Scientist: The target is a Campylobacter thermonuclease family protein, possibly a single domain of it: MVRVIDGDTIELLVKQENIKQSPKIKVRLFGIDAPEKKQAFGKEAKEYLSSLILDKEVILIINDKDKYQRFIGTILLNEKDINKEMVKNGYAWAYESYSTKYLAQQADAQMFKLGLWQDENAIKPSEFRRGK

The starting design is an 82-residue minibinder: SRRFIIRIPISFEDFLELYDRARRLDLPSPVTFILRFREGSKLIPVSIIAREREDAEKIRRLLPELFGEVEVEEEEEEEDDD

Co-folded model of the target and the binder:
């Protein structure tokens, strides 16, 4: 079972046969930074990610684990890079401090004023976190 | 270049242990884990991809230690060098 926590974090829960608490895995989407929950467009980003992957069979590519014990990975659905879709449609920033992988998609989303780019005063989630 | 693929259907809990043990091997090249999540399944098809035969063999030797005698599929695949 997949649960969307916010626009760049999901939680995976797989039922076990024995009556033990099933383990939970959090996956941080590689290379993107979605608006914070209390930031403008944060609810929209979460809802968009949910609309893409809820109740779907997904492929998870894992290369790393962060200091918060979250896996860092890419979600594929029908050969589509879901991390890319979040940036391409204006629901997340490309997280350039970590990767240049999605910068082209961000540039296109900005050009066409998609999603969060409808707001010319949009601020990065990292800046929002500091301004709190 | 070549890729070495190990496929094993295991529980999520077993995947977590495998991941931690594989990281402790301190392998010289990166290893990728691919999980196919299906709702309602208690076993997850896991693919482990290594770029070196030695790394794949080290991971392969972990599997009996962790899971006993299980059926494991192994594949060698040639990758274009473009």
């Amino acid at each position: 079972m997949v649960r969307v926590i916010d626009g760049d974090t999901i939680e995976l829960l797989v039922k076990q046969e024995n009556i033990k608490q099933s383990p939970k895995i959090k996956v941080r989407l590689f290379g993107i930074d979605a608006p914070e929950k209390k930031q403008a467009f944060g609810k929209e980003a979460k809802e968009y990610l949910s609309s893409l992957i809820l109740d779907k069979e997904v492929i998870l590519i894992i290369n790393d684990k962060d200091k918060y014990q979250r896996f860092i990975g890419t979600i594929l659905l029908n050969e589509k890079d879901i991390n890319k879709e979040m940036v391409k449609n204006g629901y997340a920033w490309a997280y350039e401090s970590y990767s240049t992988k999605y910068l082209a998609q961000q540039a296109d989303a900005q050009m066409f004023k998609l999603g969060l780019w409808q707001d010319e005063n949009a601020i990065k989630p990292s800046e929002f976190r500091r301004g709190k | 270049s070549r890729r070495f693929i190990i496929r094993i259907p295991i529980s999520f809990e077993d995947f977590l242990e495998l991941y931690d043990r594989a990281r402790r091997l301190d392998l010289p090249s990166p290893v990728t884990f691919i999980l196919r999540f299906r709702e309602g399944s208690k076993l997850i098809p896991v693919s482990i991809i290594a770029r070196e035969r030695e790394d794949a063999e080290k991971i392969r030797r972990l599997l009996p230690e962790l899971f006993g005698e299980v059926e494991v599929e192994e594949e060698e695949e040639e990758e274009d060098d473009d």

Where do they meet?

Colleague: The binder's second strand pairs, backbone to backbone, with the target strand from V58 to I62. Its first helix covers a hydrophobic patch of target V14, I25, I62 and F71, with target E57, D64 and K65 supplying charges at the edges. Nothing here is measured in a lab; structures and outcomes alike are computed predictions.

Scientist: Call the best design so far the template, and take each candidate against it. In the binder's pairing strand, L35 bonds to target L60's backbone and touches I62, while R36 rests on target I59. Characterise the outcome of L35M+R36L.

Colleague: Predicted binding is unchanged. M35 keeps the backbone bond and leans on target L60, while L36 only grazes the target. Backbone pairing can probably accommodate several side chains.

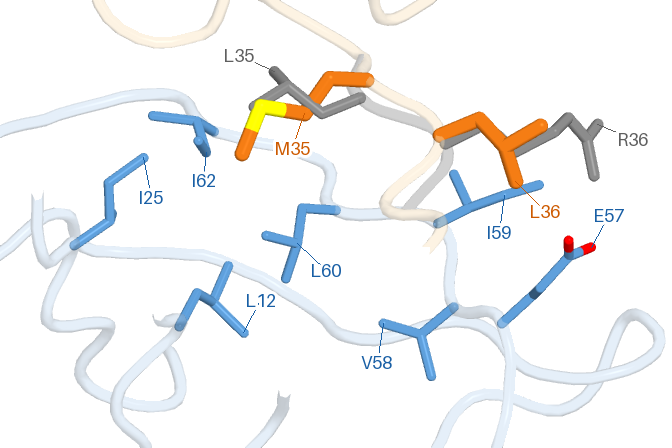
L35M+R36L by target I59, L60 and I62, with old side chains gray, new ones orange and target residues blue. Throughout, dashed lines are the polar contacts of just the one model drawn; the text counts only contacts that most of the models share.

Scientist: Is L16F+I34T+L35E+E39D a gain or a loss? Binder L16 touches target I25 and F71, I34 brushes the target strand, L35 pairs with it, and E39 sits near like-charged target D55.

Colleague: Seemingly a large loss, with no reliable predicted pose. A charge at 35, among hydrophobic side chains, is a plausible cause, though the edits can't be separated.

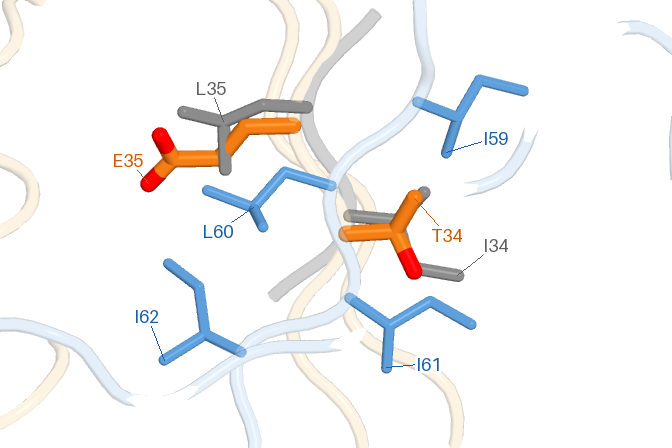
L35E and I34T by target I59, L60, I61 and I62.

Scientist: Binder R23, on the helix, forms a salt bridge with target D64, and L35 touches target I62. Does R23A+L35F gain or lose affinity?

Colleague: Neither; predicted affinity holds. The bridge goes, while F35 reaches target L12, L60 and I62. Either the bridge matters little or the extra packing offsets it.

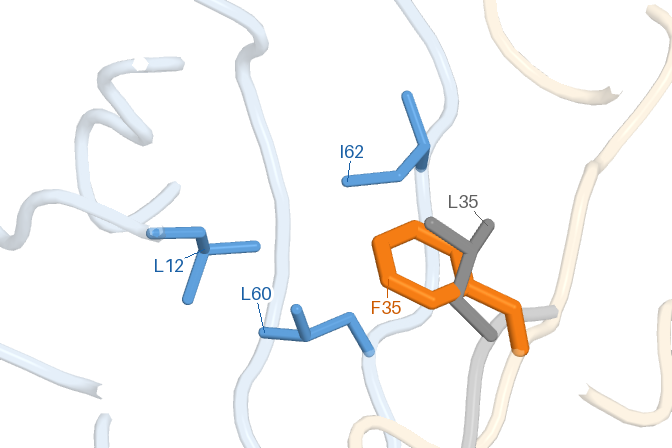
L35F by target L12, L60 and I62.

Scientist: Binder E13 hydrogen-bonds to target Q16, and F33 pairs with target I62's backbone. How does E13F+F33L fare?

Colleague: Predicted binding is impaired. F13 lies against target Q16, I19 and P23, and L33 keeps the backbone bond. The contacts don't explain the drop.

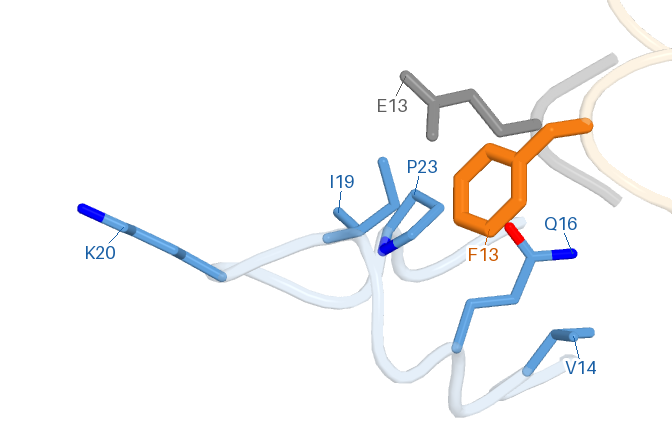
E13F by target Q16, I19 and P23.

Scientist: F33D+I34F+R36W+F37T rewrites the pairing strand. Binder F33 and F37 bond to target I62 and V58, F37 also touches target L12, and I34 and R36 lie by target I59. Gain or loss?

Colleague: A large predicted loss, leaving no dependable pose. Aspartate suits strands poorly and two aromatic anchors may be lost, but no single edit can be blamed.

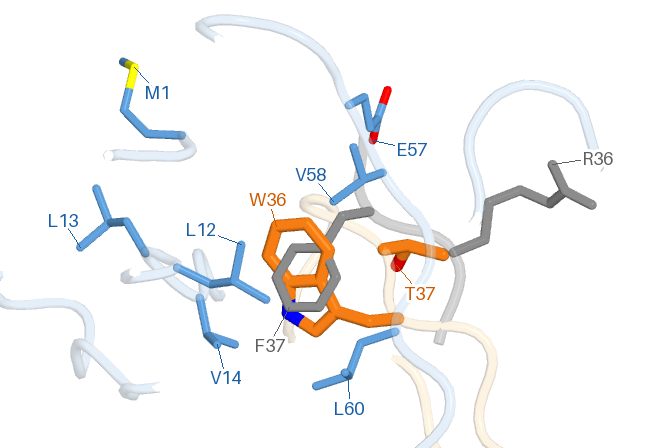
R36W and F37T by target L12, E57, V58 and L60.

Scientist: Does L16V+R23N+R36M+F37P gain or lose affinity? The old residues touch target I25 and F71, D64, I59, and L12 and V58, respectively.

Colleague: Neither, as modelled. V16 retains target F71, M36 retains I59, and N23 has no steady partner. Proline lacks an amide hydrogen, and P37 loses the backbone bond to target V58, so that end of the pairing appears forgiving.

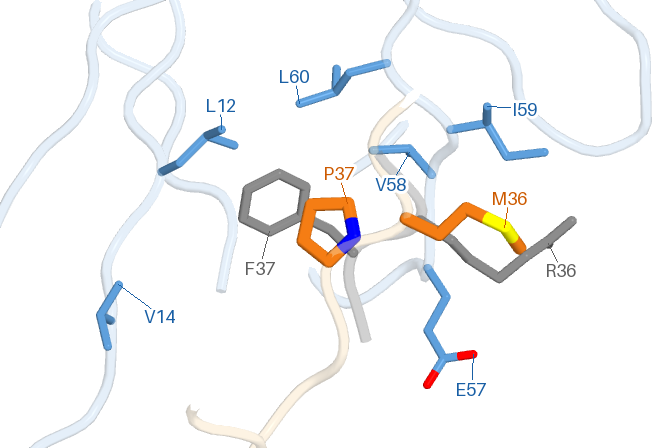
F37P and R36M by target L12, V58 and I59.

Scientist: Binder F15 and Y19 share target F71, also touching I62 and K65 respectively. Binder T32 hydrogen-bonds to target N63, and L35 pairs with L60. Characterise F15L+Y19S+T32Q+L35M.

Colleague: Predicted binding is severely impaired. Q32 and M35 keep their bonds, and S19 still touches target F71, but L15 loses target I62 and F71. Since L35M was tolerated earlier, I suspect the missing helix rings.

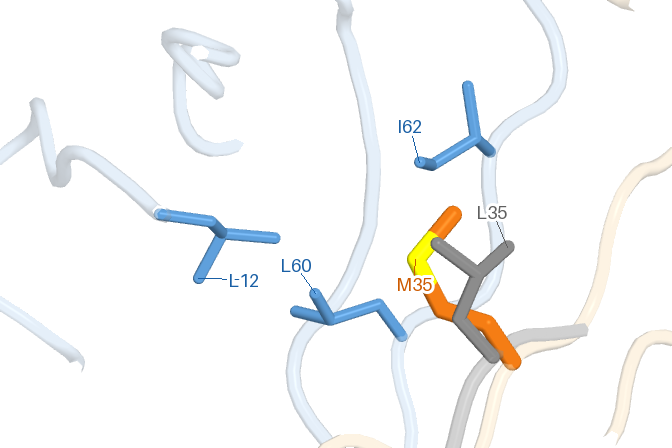
L35M by target L12, L60 and I62.

Scientist: Is Y19L+I34F+E39G+K42F a gain or a loss? Binder Y19 touches target K65 and F71, and I34 skims the target strand. In the binder's loop, E39 neighbours target D55 and K42 bridges to target E17.

Colleague: A predicted loss, despite new contacts: F34 with target I59 and I61, G39 with M1, and F42 with V14, K15 and Q16. L19 keeps only target F71, binder F15 leaves target I62, and binder D20 loses its bridge to target K65. Loosening the helix may outweigh the additions.

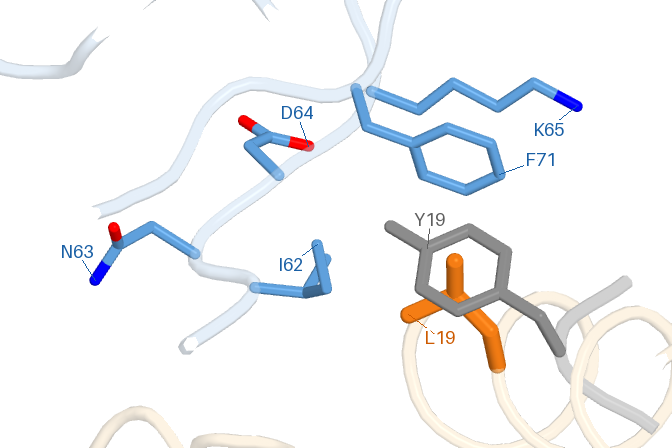
Y19L by target I62, K65 and F71.

Scientist: R23F+K42R changes the binder residues that bridge to target D64 and E17. Does affinity rise or fall?

Colleague: Neither, by prediction. Both bridges vanish, and neither replacement finds a steady partner. Such peripheral charge pairs probably contribute little, since water competes for them.

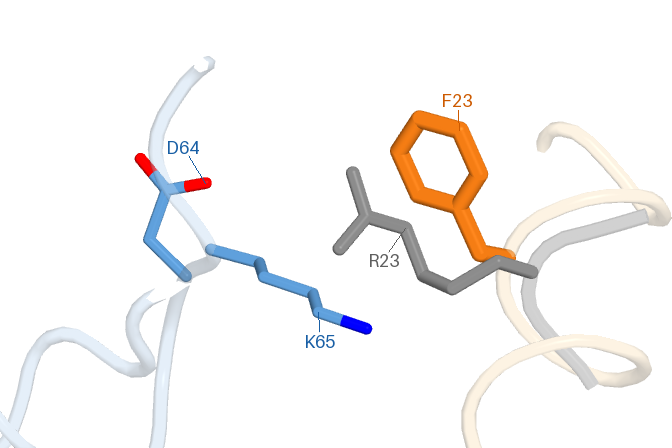
R23F by target D64 and K65.

Scientist: Binder F15 sits on target I62 and F71, and L16 on target I25 and F71. What comes of F15R+L16V?

Colleague: Severely impaired predicted binding, with no trustworthy pose. L16V appeared in a neutral candidate, so suspicion falls on F15R, which puts a charge on the hydrophobic patch.

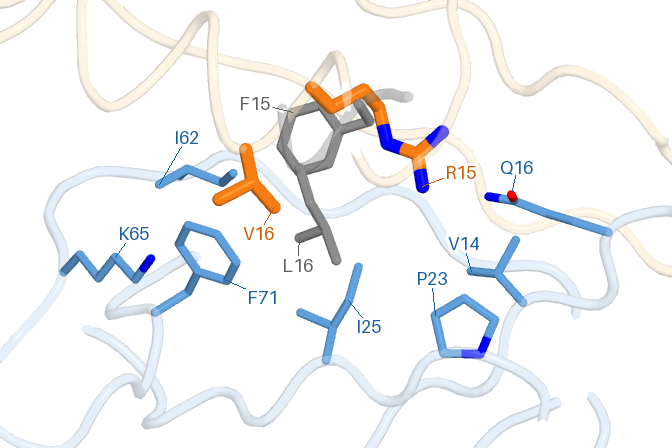
F15R and L16V by target I25, I62 and F71.

Scientist: Binder E13 bonds to target Q16, while F37 touches target L12 and pairs with V58. Is E13A+F37R a gain or a loss?

Colleague: Seemingly a loss in predicted binding. A13 has no stable contact, and R37 loses both of F37's interactions. Proline was tolerated at 37, so a charge near target L12 may matter more than the missing ring, though E13A could contribute.

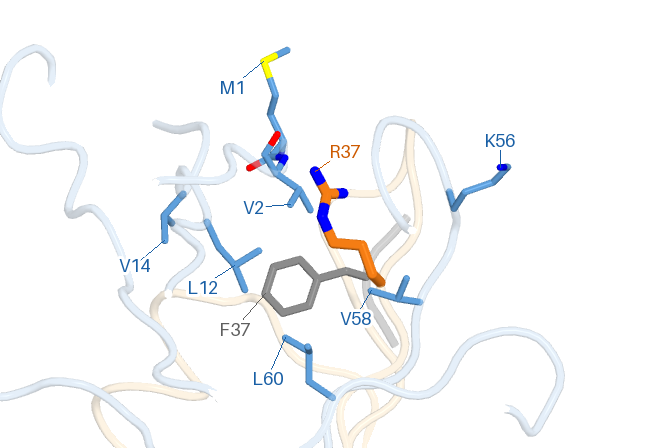
F37R by target M1, L12, K56 and V58.

Scientist: Binder F33 pairs with target I62, and E39 sits near target D55. Does F33W+E39P gain or lose affinity?

Colleague: It gains predicted affinity and becomes the template. W33 keeps the backbone bond, P39 rests on target D55 and K56, and binder R36 gains a bridge to target E57. Proline removes a like-charge pairing and may stiffen the loop, but tryptophan could share the credit.

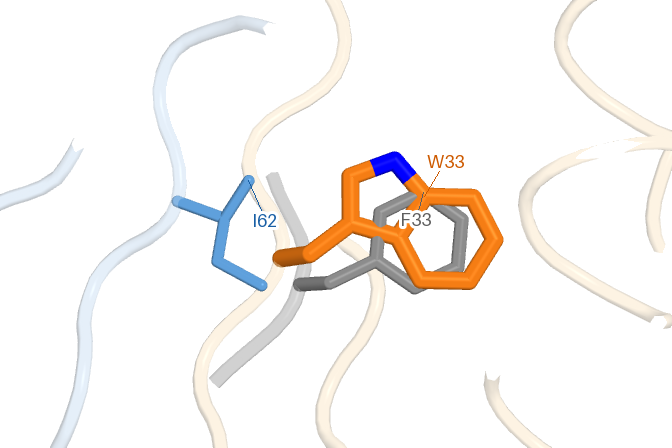
F33W by target I62.

Scientist: In this template, Y19 touches target I62, K65 and F71, and L35 pairs with target L60 and touches I62. Characterise Y19S+L35I.

Colleague: Predicted binding is unchanged. I35 keeps the pairing, S19 hardly reaches target F71, and the bridges from binder D20 and R23 disappear. Y19 thus looks dispensable here, which points towards F15L in the earlier candidate that changed both rings.

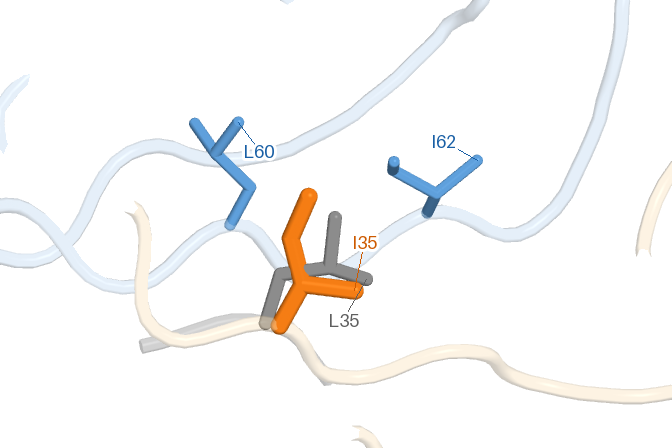
L35I by target L60 and I62.

Scientist: On the binder helix, F12 covers target L12, V14 and I25, and D20 bridges to target K65. Gain or loss for F12W+D20W?

Colleague: A predicted loss. W12 adds target P23, but W20 merely brushes target Q69, and both it and binder Y19 lose K65. Two bulky rings may seat the helix less well.

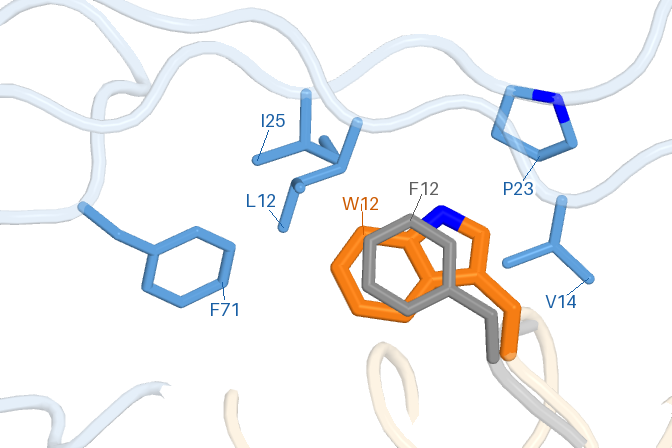
F12W by target L12, V14, P23 and I25.

Scientist: Binder S41, in the loop, grazes target V14, and E54, on the second helix, has no steady target contact. Does S41A+E54S gain or lose affinity?

Colleague: It gains predicted affinity and is the new template. Binder T32 regains a hydrogen bond to target N63, but the edited positions make no new contacts, so the cause is unclear.

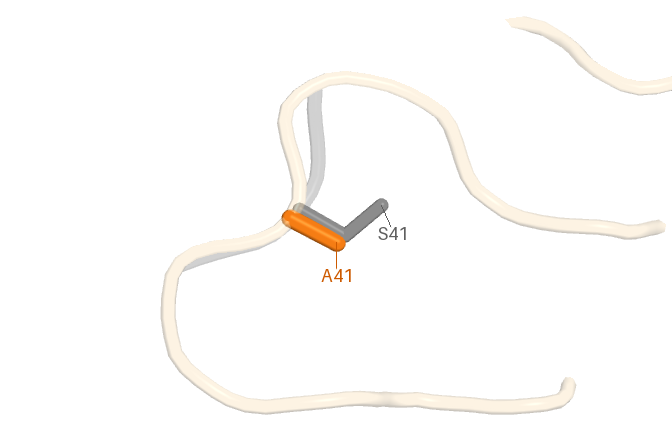
S41A, with no target residue close enough to draw.

Scientist: Binder L16 now touches target P23, I25 and F71. Binder D20 and R23 bridge to target K65 and D64, and R38 lies against target E57. Characterise L16M+D20N+R23E+R38D.

Colleague: Impaired predicted binding. N20 and E23 both engage target K65, but M16 loses F71, and D38 puts a negative charge beside target E57. That repulsion and the reduced packing are both plausible causes.

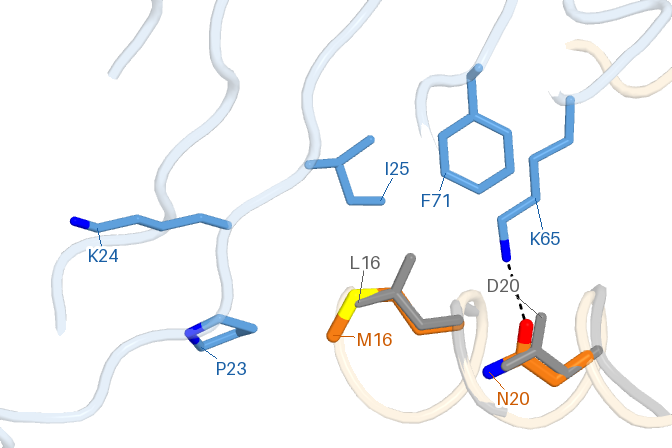
L16M and D20N by target P23, I25, K65 and F71.

Scientist: Is F12Y+L16F+L35E+R36K a gain or a loss? Binder F12 and L16 share target P23 and I25, L35 touches target I62, and R36 touches I59.

Colleague: A large predicted loss. Y12 loses target L12, F16 keeps only F71, and E35 pairs with L60 but leaves I62; K36 bridges to target E57. L16F and L35E have now twice appeared in heavy losses, suggesting crowding, a poorly solvated charge, or both.

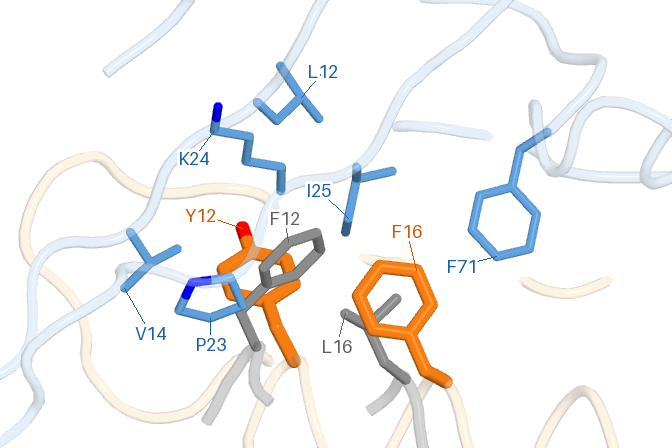
F12Y and L16F by target V14, P23, I25 and F71.

Scientist: Binder F12 covers target L12, V14, P23 and I25, whereas binder I5, R51 and E75 have no steady target contacts. Does I5V+F12L+R51K+E75T gain or lose affinity?

Colleague: It gains predicted affinity and is carried forward. Binder L12 sits on target P23, K24 and I25, binder W33 now packs against target I62, and binder I44 reaches target V14. The smaller residue at 12 may let the helix settle, although the remote edits could also contribute.

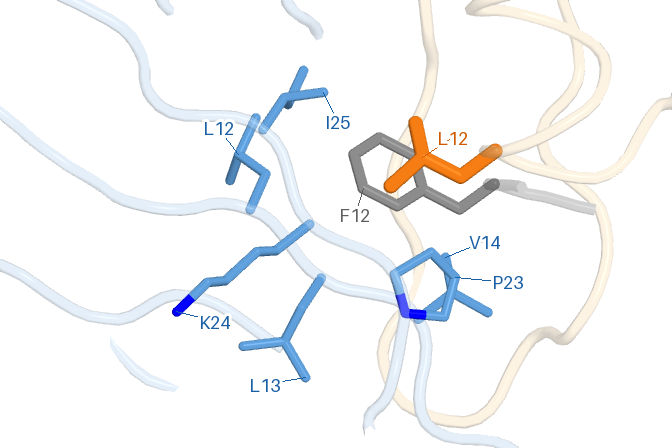
F12L by target P23, K24 and I25.

Scientist: Which design is best overall?

Colleague: That last template, I5V+F12L+F33W+E39P+S41A+R51K+E54S+E75T, which has a confident modelled interface and far better predicted binding than the start: SRRFVIRIPISLEDFLELYDRARRLDLPSPVTWILRFRPGAKLIPVSIIAKERSDAEKIRRLLPELFGEVEVEETEEEEDDD

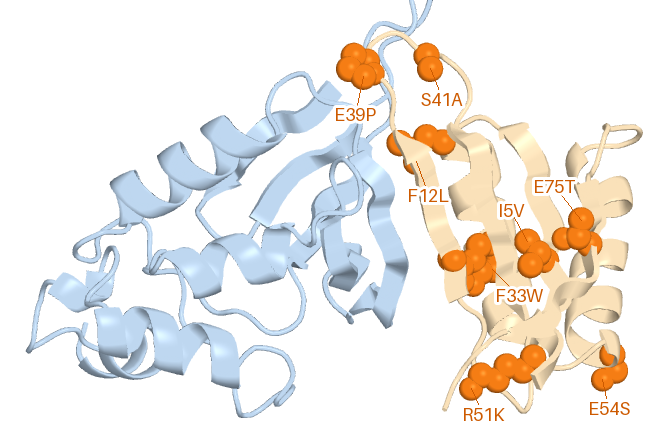
The final complex, target pale blue and binder pale orange, with side chains that differ from the start as orange spheres.

Scientist: So what does this target want from a binder?

Colleague: The predictions favor a paired strand beside a hydrophobic helix face. On the strand, keep the backbone bonds from binder 33 and 35 to target I62 and L60, with an aromatic at 33 and a hydrophobic residue at 35. Phenylalanine at 37 covers target L12, though proline is tolerated.

On the helix, they favor F15 against target I62 and F71, with aliphatic residues at 12 and 16 rather than larger rings. Y19 and the bridge from R23 seem optional. In the loop, they favor R38 beside target E57, and proline at 39.

Avoid charges at binder 15, 33, 35 and 37, and acidic residues facing target D55 and E57. Every candidate combines edits, so each preference for a single position remains an inference.